The starting design is a nanobody that meets its target, a SnoaL-like domain-containing protein from Erysipelotrichaceae, mainly through CDR2 and the neighbouring framework, with some help from CDR3. The structures and binding effects described here may be plausible, but all are computed and none is measured.

Target sequence: MDVSKVLENYVAGLNSGKADQVASLFAEECSFVDGGARLLKFPDVVASGREGVKNAFEGVFKTYSVEAKIVKLNPNSMEYDVELAGLHIPCIGAATCNKDGLITEYIVRPR

Starting nanobody: DVQLVESGGGLVQAGGSLRVSCAASGRTSSLFAMGWFRQAPGKEREFVAAIEANGNVMYYADSVKGRFTISRDSAKNTVYLQMNSLKPEDTAVYYCAAVTRNLGLLVSNSDLFDYWGQGTQVTVSS

Here is the predicted structure of the unmutated complex.
């Protein structure tokens, strides 16, 4: 399945600063694991479900400015750069979607 | 107005497992998150893990990711830290902490937590 459009929409969501926009890309039951911020000595984030994704991003967007740019886009993964409060995080993310095009699993790590 | 009581600490061999618990009482409905910090002798207190009150967002220090699991029982206002694959460097006093506001990634900053337990000793022998 080619989910590159969903990955583009995820980056657009990061740039919007709207937790609901990011969370809307996820299935009601899903897993989200973000290890990207460990490069800045921040904790890894694990979220369960669309509501968990929304809550995690509410926390991030309330506290930090986020800018993101895709560097390389593949059918079900991407290399992208995130600026968290101006601090650079080079990331690689991979998504699995259900038949409705909603993310059921998303994993991010630093590259 | 919130009291935190840790339990479950003890002595365990390297490679072993241990579960510590933190029971919250008082005005617990105001809590946004609960978590664990640890302090070894001669070292600064460091973040271990935290969980949001609704149980759907967890945070882990890099040093414990994959080995420790934080969870909560909302009916009992109790948070658990399951510690597997323990190492001698995990030896510390483990403190339960709680906060009323959404800290996001700042959950690793102990200065921002409102309530603290008295701590429970975990000792990992080689």
């Amino acid at each position: 399945m080619d989910v590159s459009k969903v990955l583009e929409n995820y980056v657009a969501g990061l740039n919007s600063g709207k937790a609901d926009q990011v969370a809307s890309l996820f299935a009601e039951e899903c897993s989200f694991v973000d290890g990207g911020a460990r490069l800045l000595k921040f904790p890894d984030v694990v979220a369960s479900g669309r509501e968990g994704v929304k809550n995690a991003f509410e926390g991030v967007f309330k506290t930090y400015s986020v800018e993101a740019k895709i560097v390389k886009l593949n059918p079900n993964s991407m290399e992208y750069d995130v600026e968290l409060a101006g601090l650079h995080i080079p990331c690689i993310g991979a998504a699995t979607c259900n038949k409705d095009g909603l993310i059921t699993e998303y994993i991010v790590r630093p590259r | 107005d919130v009291q935190l009581v840790e339990s479950g600490g003890g002595l365990v061999q390297a490679g072993g497992s241990l579960r510590v618990s933190c029971a919250a009482s008082g005005r617990t409905s105001s809590l946004f998150a609960m978590g664990w910090f640890r302090q070894a002798p001669g070292k600064e207190r460091e973040f271990v893990a935290a969980i949001e009150a609704n149980g759907n967002v967890m945070y882990y220090a890099d040093s414990v990711k994959g080995r420790f699991t934080i969870s909560r029982d909302s009916a009992k206002n109790t948070v658990y830290l399951q510690m597997n694959s323990l190492k001698p460097e995990d030896t510390a006093v483990y403190y339960c902490a709680a906060v009323t506001r959404n800290l996001g990634l700042l959950v690793s900053n102990s200065d921002l937590f409102d309530y603290w337990g008295q701590g429970t000793q975990v000792t990992v022998s080689s």

Residues are numbered sequentially along each chain, not by an antibody scheme. The nanobody runs along a target strand, with its Asn56, Met58 and Tyr60 forming backbone hydrogen bonds to target Ser48, Val46 and Asp44, respectively. Its Val57 rests against a target helix, its Phe47 and Tyr59 lie on target Pro43, and its Asp62 forms a salt bridge with target Arg38. From CDR3, Leu105 contacts target Phe42 and Tyr64, and Leu106 joins it on Tyr64.

Every mutation below is in the nanobody. Each mutant is built on and compared with the reference, the best design so far, which to begin with is the starting design.

Gly104Asp with Leu105Asn, both in CDR3, scores far below the reference. Gly104 only grazes target Gly59, while Leu105 sits against the target's aromatic Phe42 and Tyr64. The mutant cannot be placed with confidence. Asparagine is probably a poor partner for those rings, though the new aspartate could also be responsible.

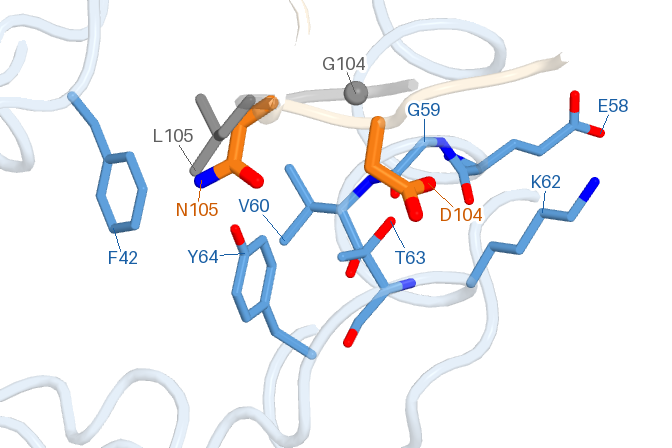
Leu105Asn and Gly104Asp overlaid on the reference pose near target Phe42, Gly59 and Tyr64, with old side chains gray, new ones orange and target residues blue. These views use one predicted model apiece and draw its polar contacts as dashes; a bond that most other predictions lack is treated as absent in the text.

Val57Trp in CDR2, paired with Val107Phe in CDR3, also scores far below the reference and yields no reliable pose. Val57 fits against target Gly52, Asn55 and Ala56, and Val107 just brushes target Pro43. A tryptophan may be too large to sit so close to the helix, but the two enlargements are not tested separately.

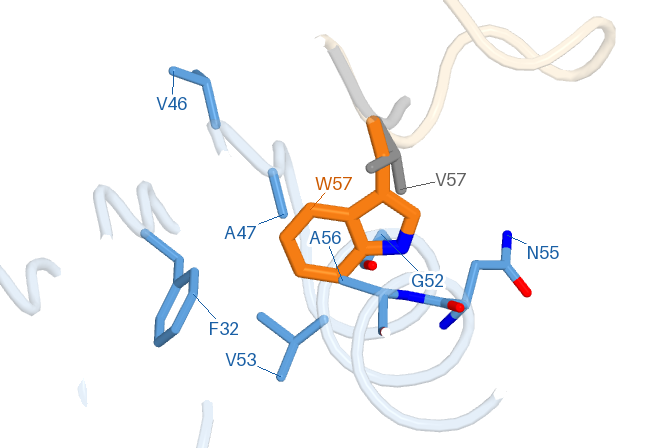
Val57Trp overlaid on the reference pose, beside target Gly52, Asn55 and Ala56.

Asn54Ser, in CDR2, scores above the reference. Both side chains make only glancing contact with target Asn55, but nanobody Asn56 now packs against target Ser48. The smaller serine may let the loop settle closer to the strand. This mutant becomes the reference.

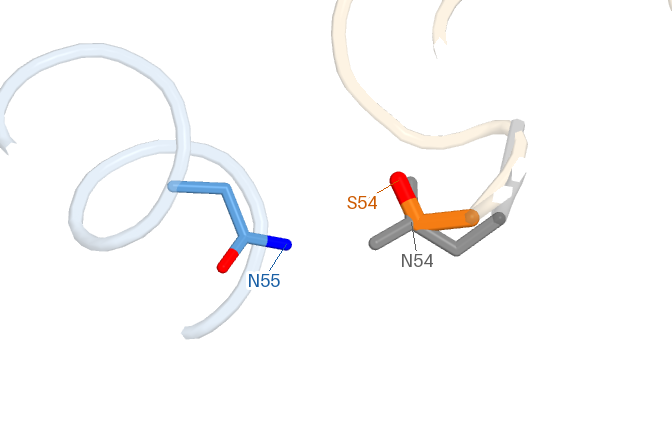
Asn54Ser next to target Asn55.

Adding Glu52Gln and Met58Gln, both in CDR2, gives a mutant that scores above the new reference. Position 52 loses its negative charge and still only skims target Asn55. Gln58 keeps the backbone hydrogen bond to target Val46 but gives up methionine's packing there, and nanobody Ser108 eases away from target Pro43. Lost contacts do not explain a gain. Removing a charge from the edge of the interface might, although neither mutation can be credited alone. Both are carried forward, along with Ser54.

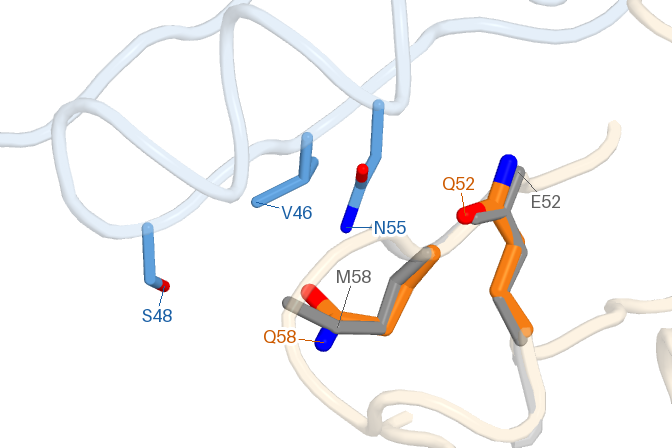
Met58Gln and Glu52Gln with target Val46, Ser48 and Asn55.

With Gly104Arg in CDR3, the design scores below the reference. Where glycine hardly reaches the target, arginine lies against target Gly59, Val60 and Tyr64 and hydrogen-bonds to Thr63. Nanobody Asp62 also packs closer to target Arg38. However, nanobody Leu105 loses its contact with Tyr64, which suggests that the new contacts come at the expense of a more valuable one.

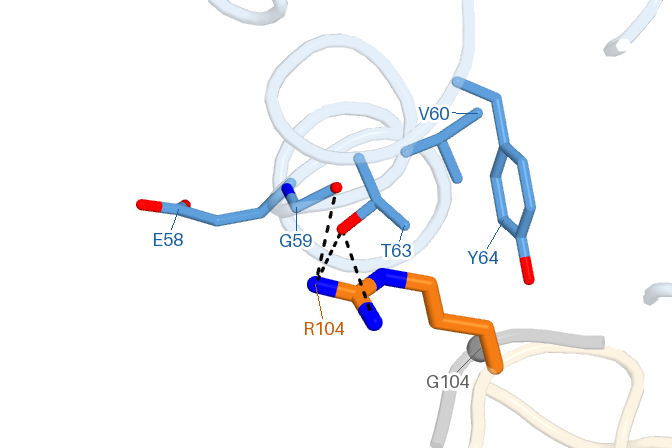
Gly104Arg among target Gly59, Val60, Thr63 and Tyr64.

Thr100Pro, earlier in CDR3, scores far below the reference. Neither residue has a lasting contact with the target, yet nanobody Asn56 loses its hydrogen bond to target Asn55. Nanobody Asp62 also moves away from the like-charged target Asp44, which ought to help if anything. Proline restricts the backbone and has no amide hydrogen to donate, so it may do its harm by altering the loop's shape.

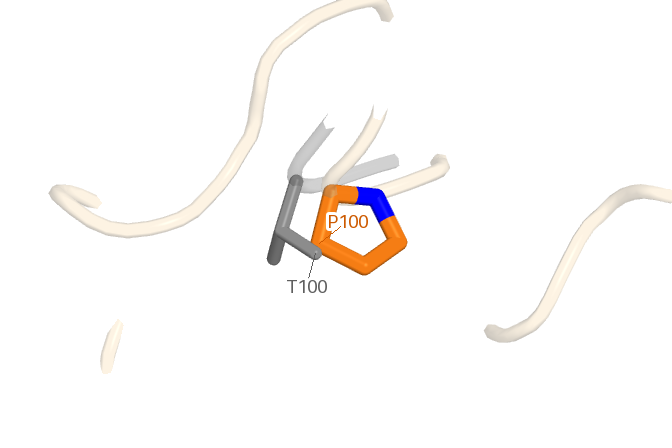
Thr100Pro, with no target residue close enough to draw.

The CDR1 mutation Leu31Ile scores about level with the reference. Neither leucine nor isoleucine touches the target consistently, so swapping one for its isomer would be expected to matter little. Leu31 stays.

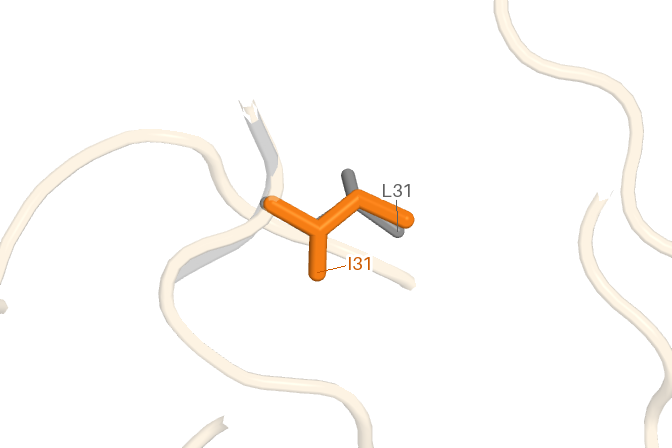
Leu31Ile, with no target residue in range.

Together, Gln58Tyr in CDR2 and Gly104Gln in CDR3 score below the reference. Tyr58 holds the backbone hydrogen bond to target Val46 and restores packing against it. Gln104 reaches target Gly59 and hydrogen-bonds to Thr63, while nanobody Leu105 again comes off target Tyr64. The resemblance to Gly104Arg points toward position 104, where a long side chain seems to disturb its neighbour, but the tyrosine's share is unknown.

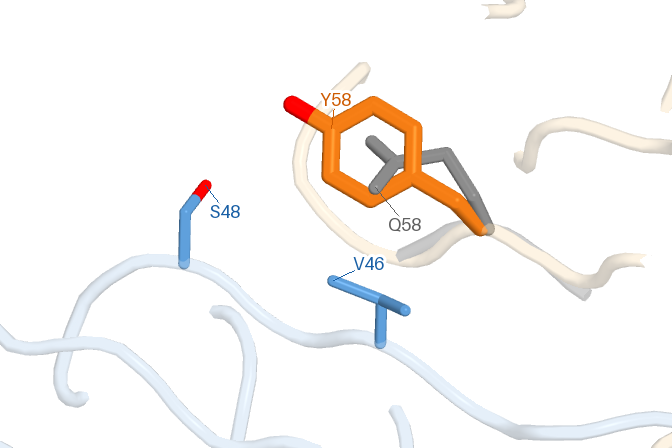
Gln58Tyr beside target Val46 and Ser48.

The CDR2 pair Gln52Tyr and Ser54Asn scores far below the reference. Gln52 and Ser54 both sit at the fringe of target Asn55, and once they are replaced no dependable pose emerges. Since the starting design docks with Asn54, the bulky tyrosine is the likelier cause, though it is not tried alone.

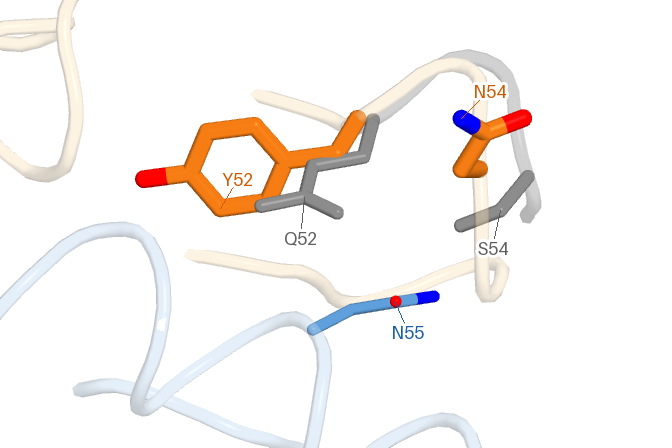
Gln52Tyr and Ser54Asn overlaid on the reference pose near target Asn55.

Leu103Glu puts a negative charge in CDR3 and scores far below the reference, with no trustworthy placement on the target. Leu103 only brushes target Thr63, so that contact hardly accounts for the drop. Its hydrophobic side chain may help hold the loop in shape, or a charge may be unwelcome here.

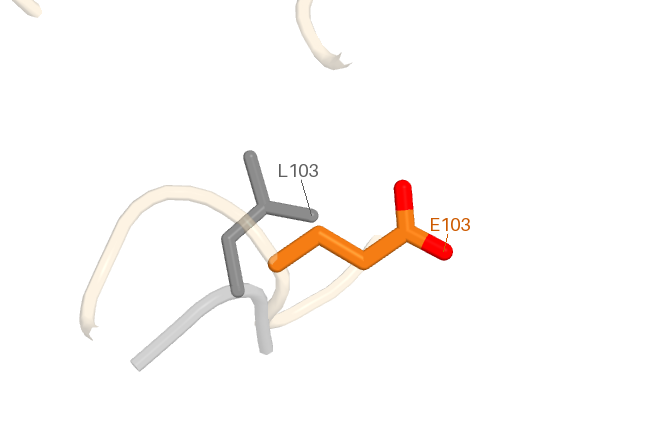
Leu103Glu overlaid on the reference pose, with no target residue near enough to show.

At the same position, Leu103Ile scores roughly even with the reference. Isoleucine keeps the faint contact with target Thr63. Elsewhere, nanobody Ser54 gains a hydrogen bond to target Asn55 and nanobody Ser108 settles on target Pro43, without a net benefit. Taken with the glutamate, this suggests that hydrophobic character counts for more here than exact shape. The reference keeps Leu103.

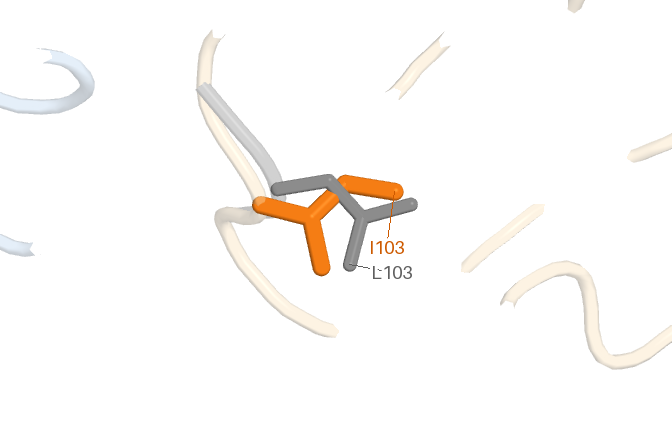
Leu103Ile, with no target residue within drawing distance.

Leu105Val, in CDR3, scores far below the reference. Leucine spans target Phe42 and Tyr64, whereas the valine mutant has no convincing pose. Valine is also hydrophobic, but it is shorter and branches right next to the backbone. The position appears to need leucine's reach and shape as well as its greasiness.

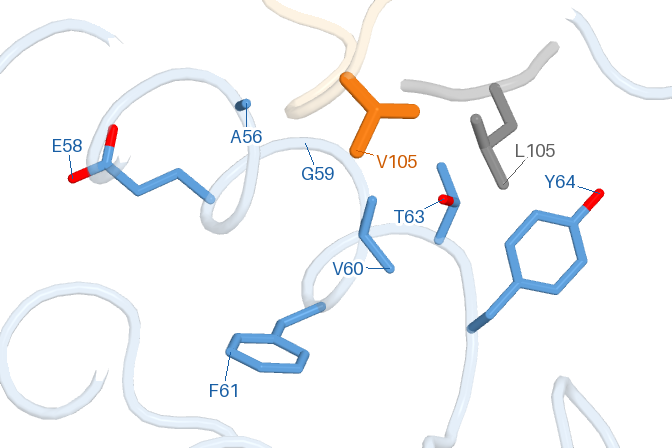
Leu105Val overlaid on the reference pose near target Gly59, Val60 and Tyr64.

Combining Leu103Ile with Leu105Ala in CDR3 scores far below the reference too. Ile103 still grazes target Thr63. Ala105 forms backbone hydrogen bonds with target Gly59 and Thr63, but the packing on Phe42 and Tyr64 is gone. Because Leu103Ile alone changes little, the alanine is the probable cause, and its hydrogen bonds apparently cannot replace leucine's contact with the two rings.

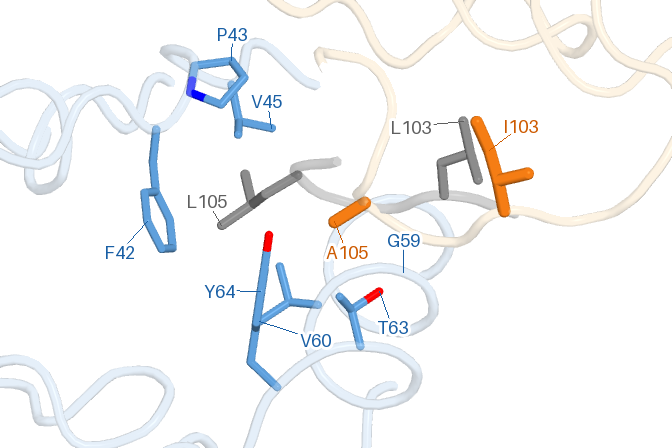
Leu105Ala and Leu103Ile with target Phe42, Gly59, Thr63 and Tyr64.

Gln52His, in CDR2, scores on a par with the reference. Histidine packs against target Asn55, which glutamine only skims, and nanobody Asn102 gains a hydrogen bond to that residue's backbone. The position evidently has room for a small polar ring, but the extra contacts bring no clear advantage, and Gln52 remains.

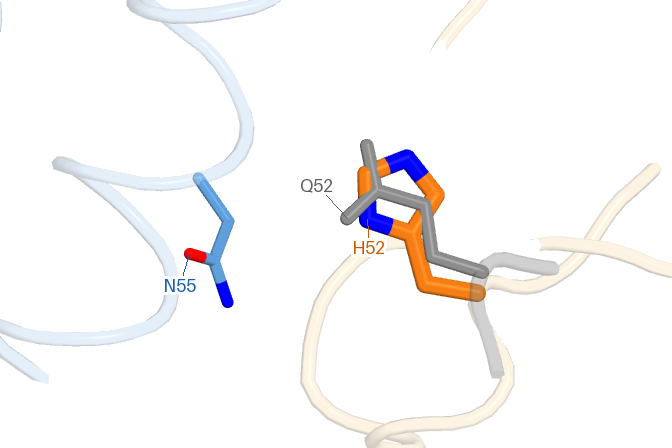
Gln52His alongside target Asn55.

Shortening a CDR3 side chain with Asn102Ser scores far below the reference. Asn102 lightly touches Glu58 and Gly59 on the target helix. Serine has no consistent target contact, and the nanobody shifts to a different pose. Such light contacts do not explain so large an effect, so the asparagine may help set the loop's conformation.

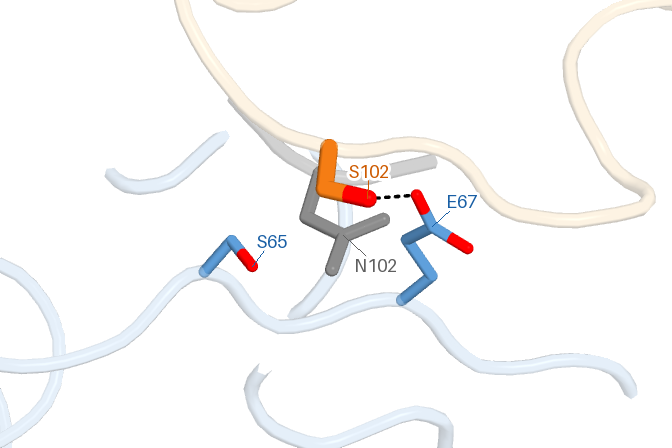
Asn102Ser near target Ser65 and Glu67, with the reference nanobody overlaid on the new pose.

Ser54Ile in CDR2 with Ser108Arg in CDR3 scores far below the reference. The two serines sit at the margins, just touching target Asn55 and Pro43 respectively, and the mutant's position on the target is uncertain. Either larger side chain could crowd the interface, and the arginine may also come near the positively charged target Lys41. Their effects cannot be separated.

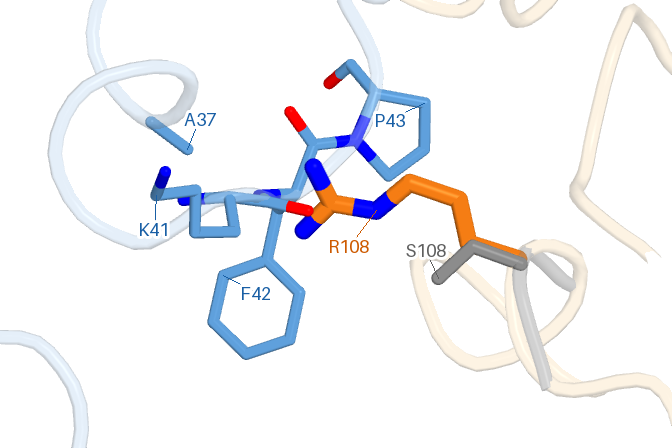
Ser108Arg overlaid on the reference pose near target Lys41, Phe42 and Pro43.

Asn102Ala, in CDR3, scores far below the reference. The light contacts with target Glu58 and Gly59 give way to a faint one with target Lys62, and the pose shifts. Serine and alanine both lack asparagine's amide and both move the nanobody, which supports a structural role for that group.

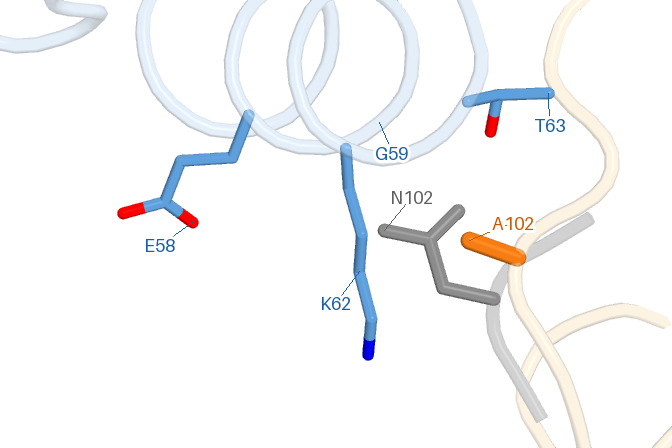
Asn102Ala with target Glu58, Gly59, Lys62 and Thr63.

The best design overall carries Glu52Gln, Asn54Ser and Met58Gln, all in CDR2. It scores far above the starting design, and its interface is predicted with confidence.

Final nanobody: DVQLVESGGGLVQAGGSLRVSCAASGRTSSLFAMGWFRQAPGKEREFVAAIQASGNVQYYADSVKGRFTISRDSAKNTVYLQMNSLKPEDTAVYYCAAVTRNLGLLVSNSDLFDYWGQGTQVTVSS

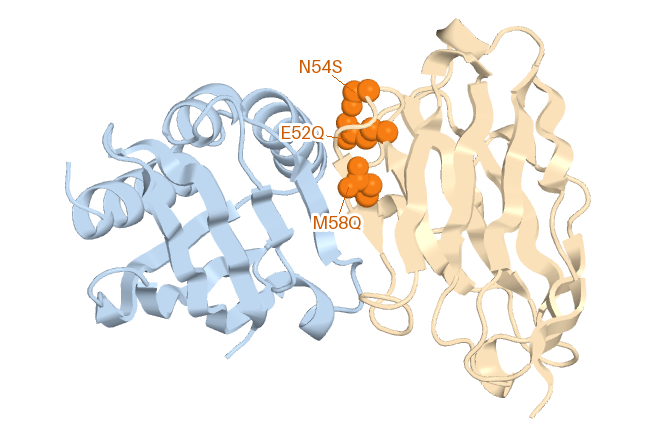
The final complex, with the target pale blue, the nanobody pale orange and the side chains that differ from the start as orange spheres.

For this target, the predictions favor a nanobody that pairs with the exposed strand and covers the aromatic patch beside it. Nanobody positions 56, 58 and 60 supply the backbone hydrogen bonds to target Ser48, Val46 and Asp44, and side-chain packing from position 58 appears dispensable. A compact Val57 meets the helix, the rings of Phe47 and Tyr59 cover target Pro43, and Asp62 pairs with target Arg38, though none of these is varied alone. The clearest side-chain preference is for leucine at 105, lying on target Phe42 and Tyr64 with Leu106 beside it.

Around that core, the predictions favor glycine at nanobody position 104, leucine or isoleucine at 103, asparagine at 102 and threonine over proline at 100. In CDR2 they favor modest polar residues: serine at 54, glutamine or histidine at 52, and glutamine at 58. They argue against shortening Leu105 or Asn102, placing a negative charge at 103 and, less certainly, adding bulk at 54, 57 or 108 or a tyrosine at 52. New contacts on the target helix bring no predicted gain when they cost Leu105 its place on Tyr64.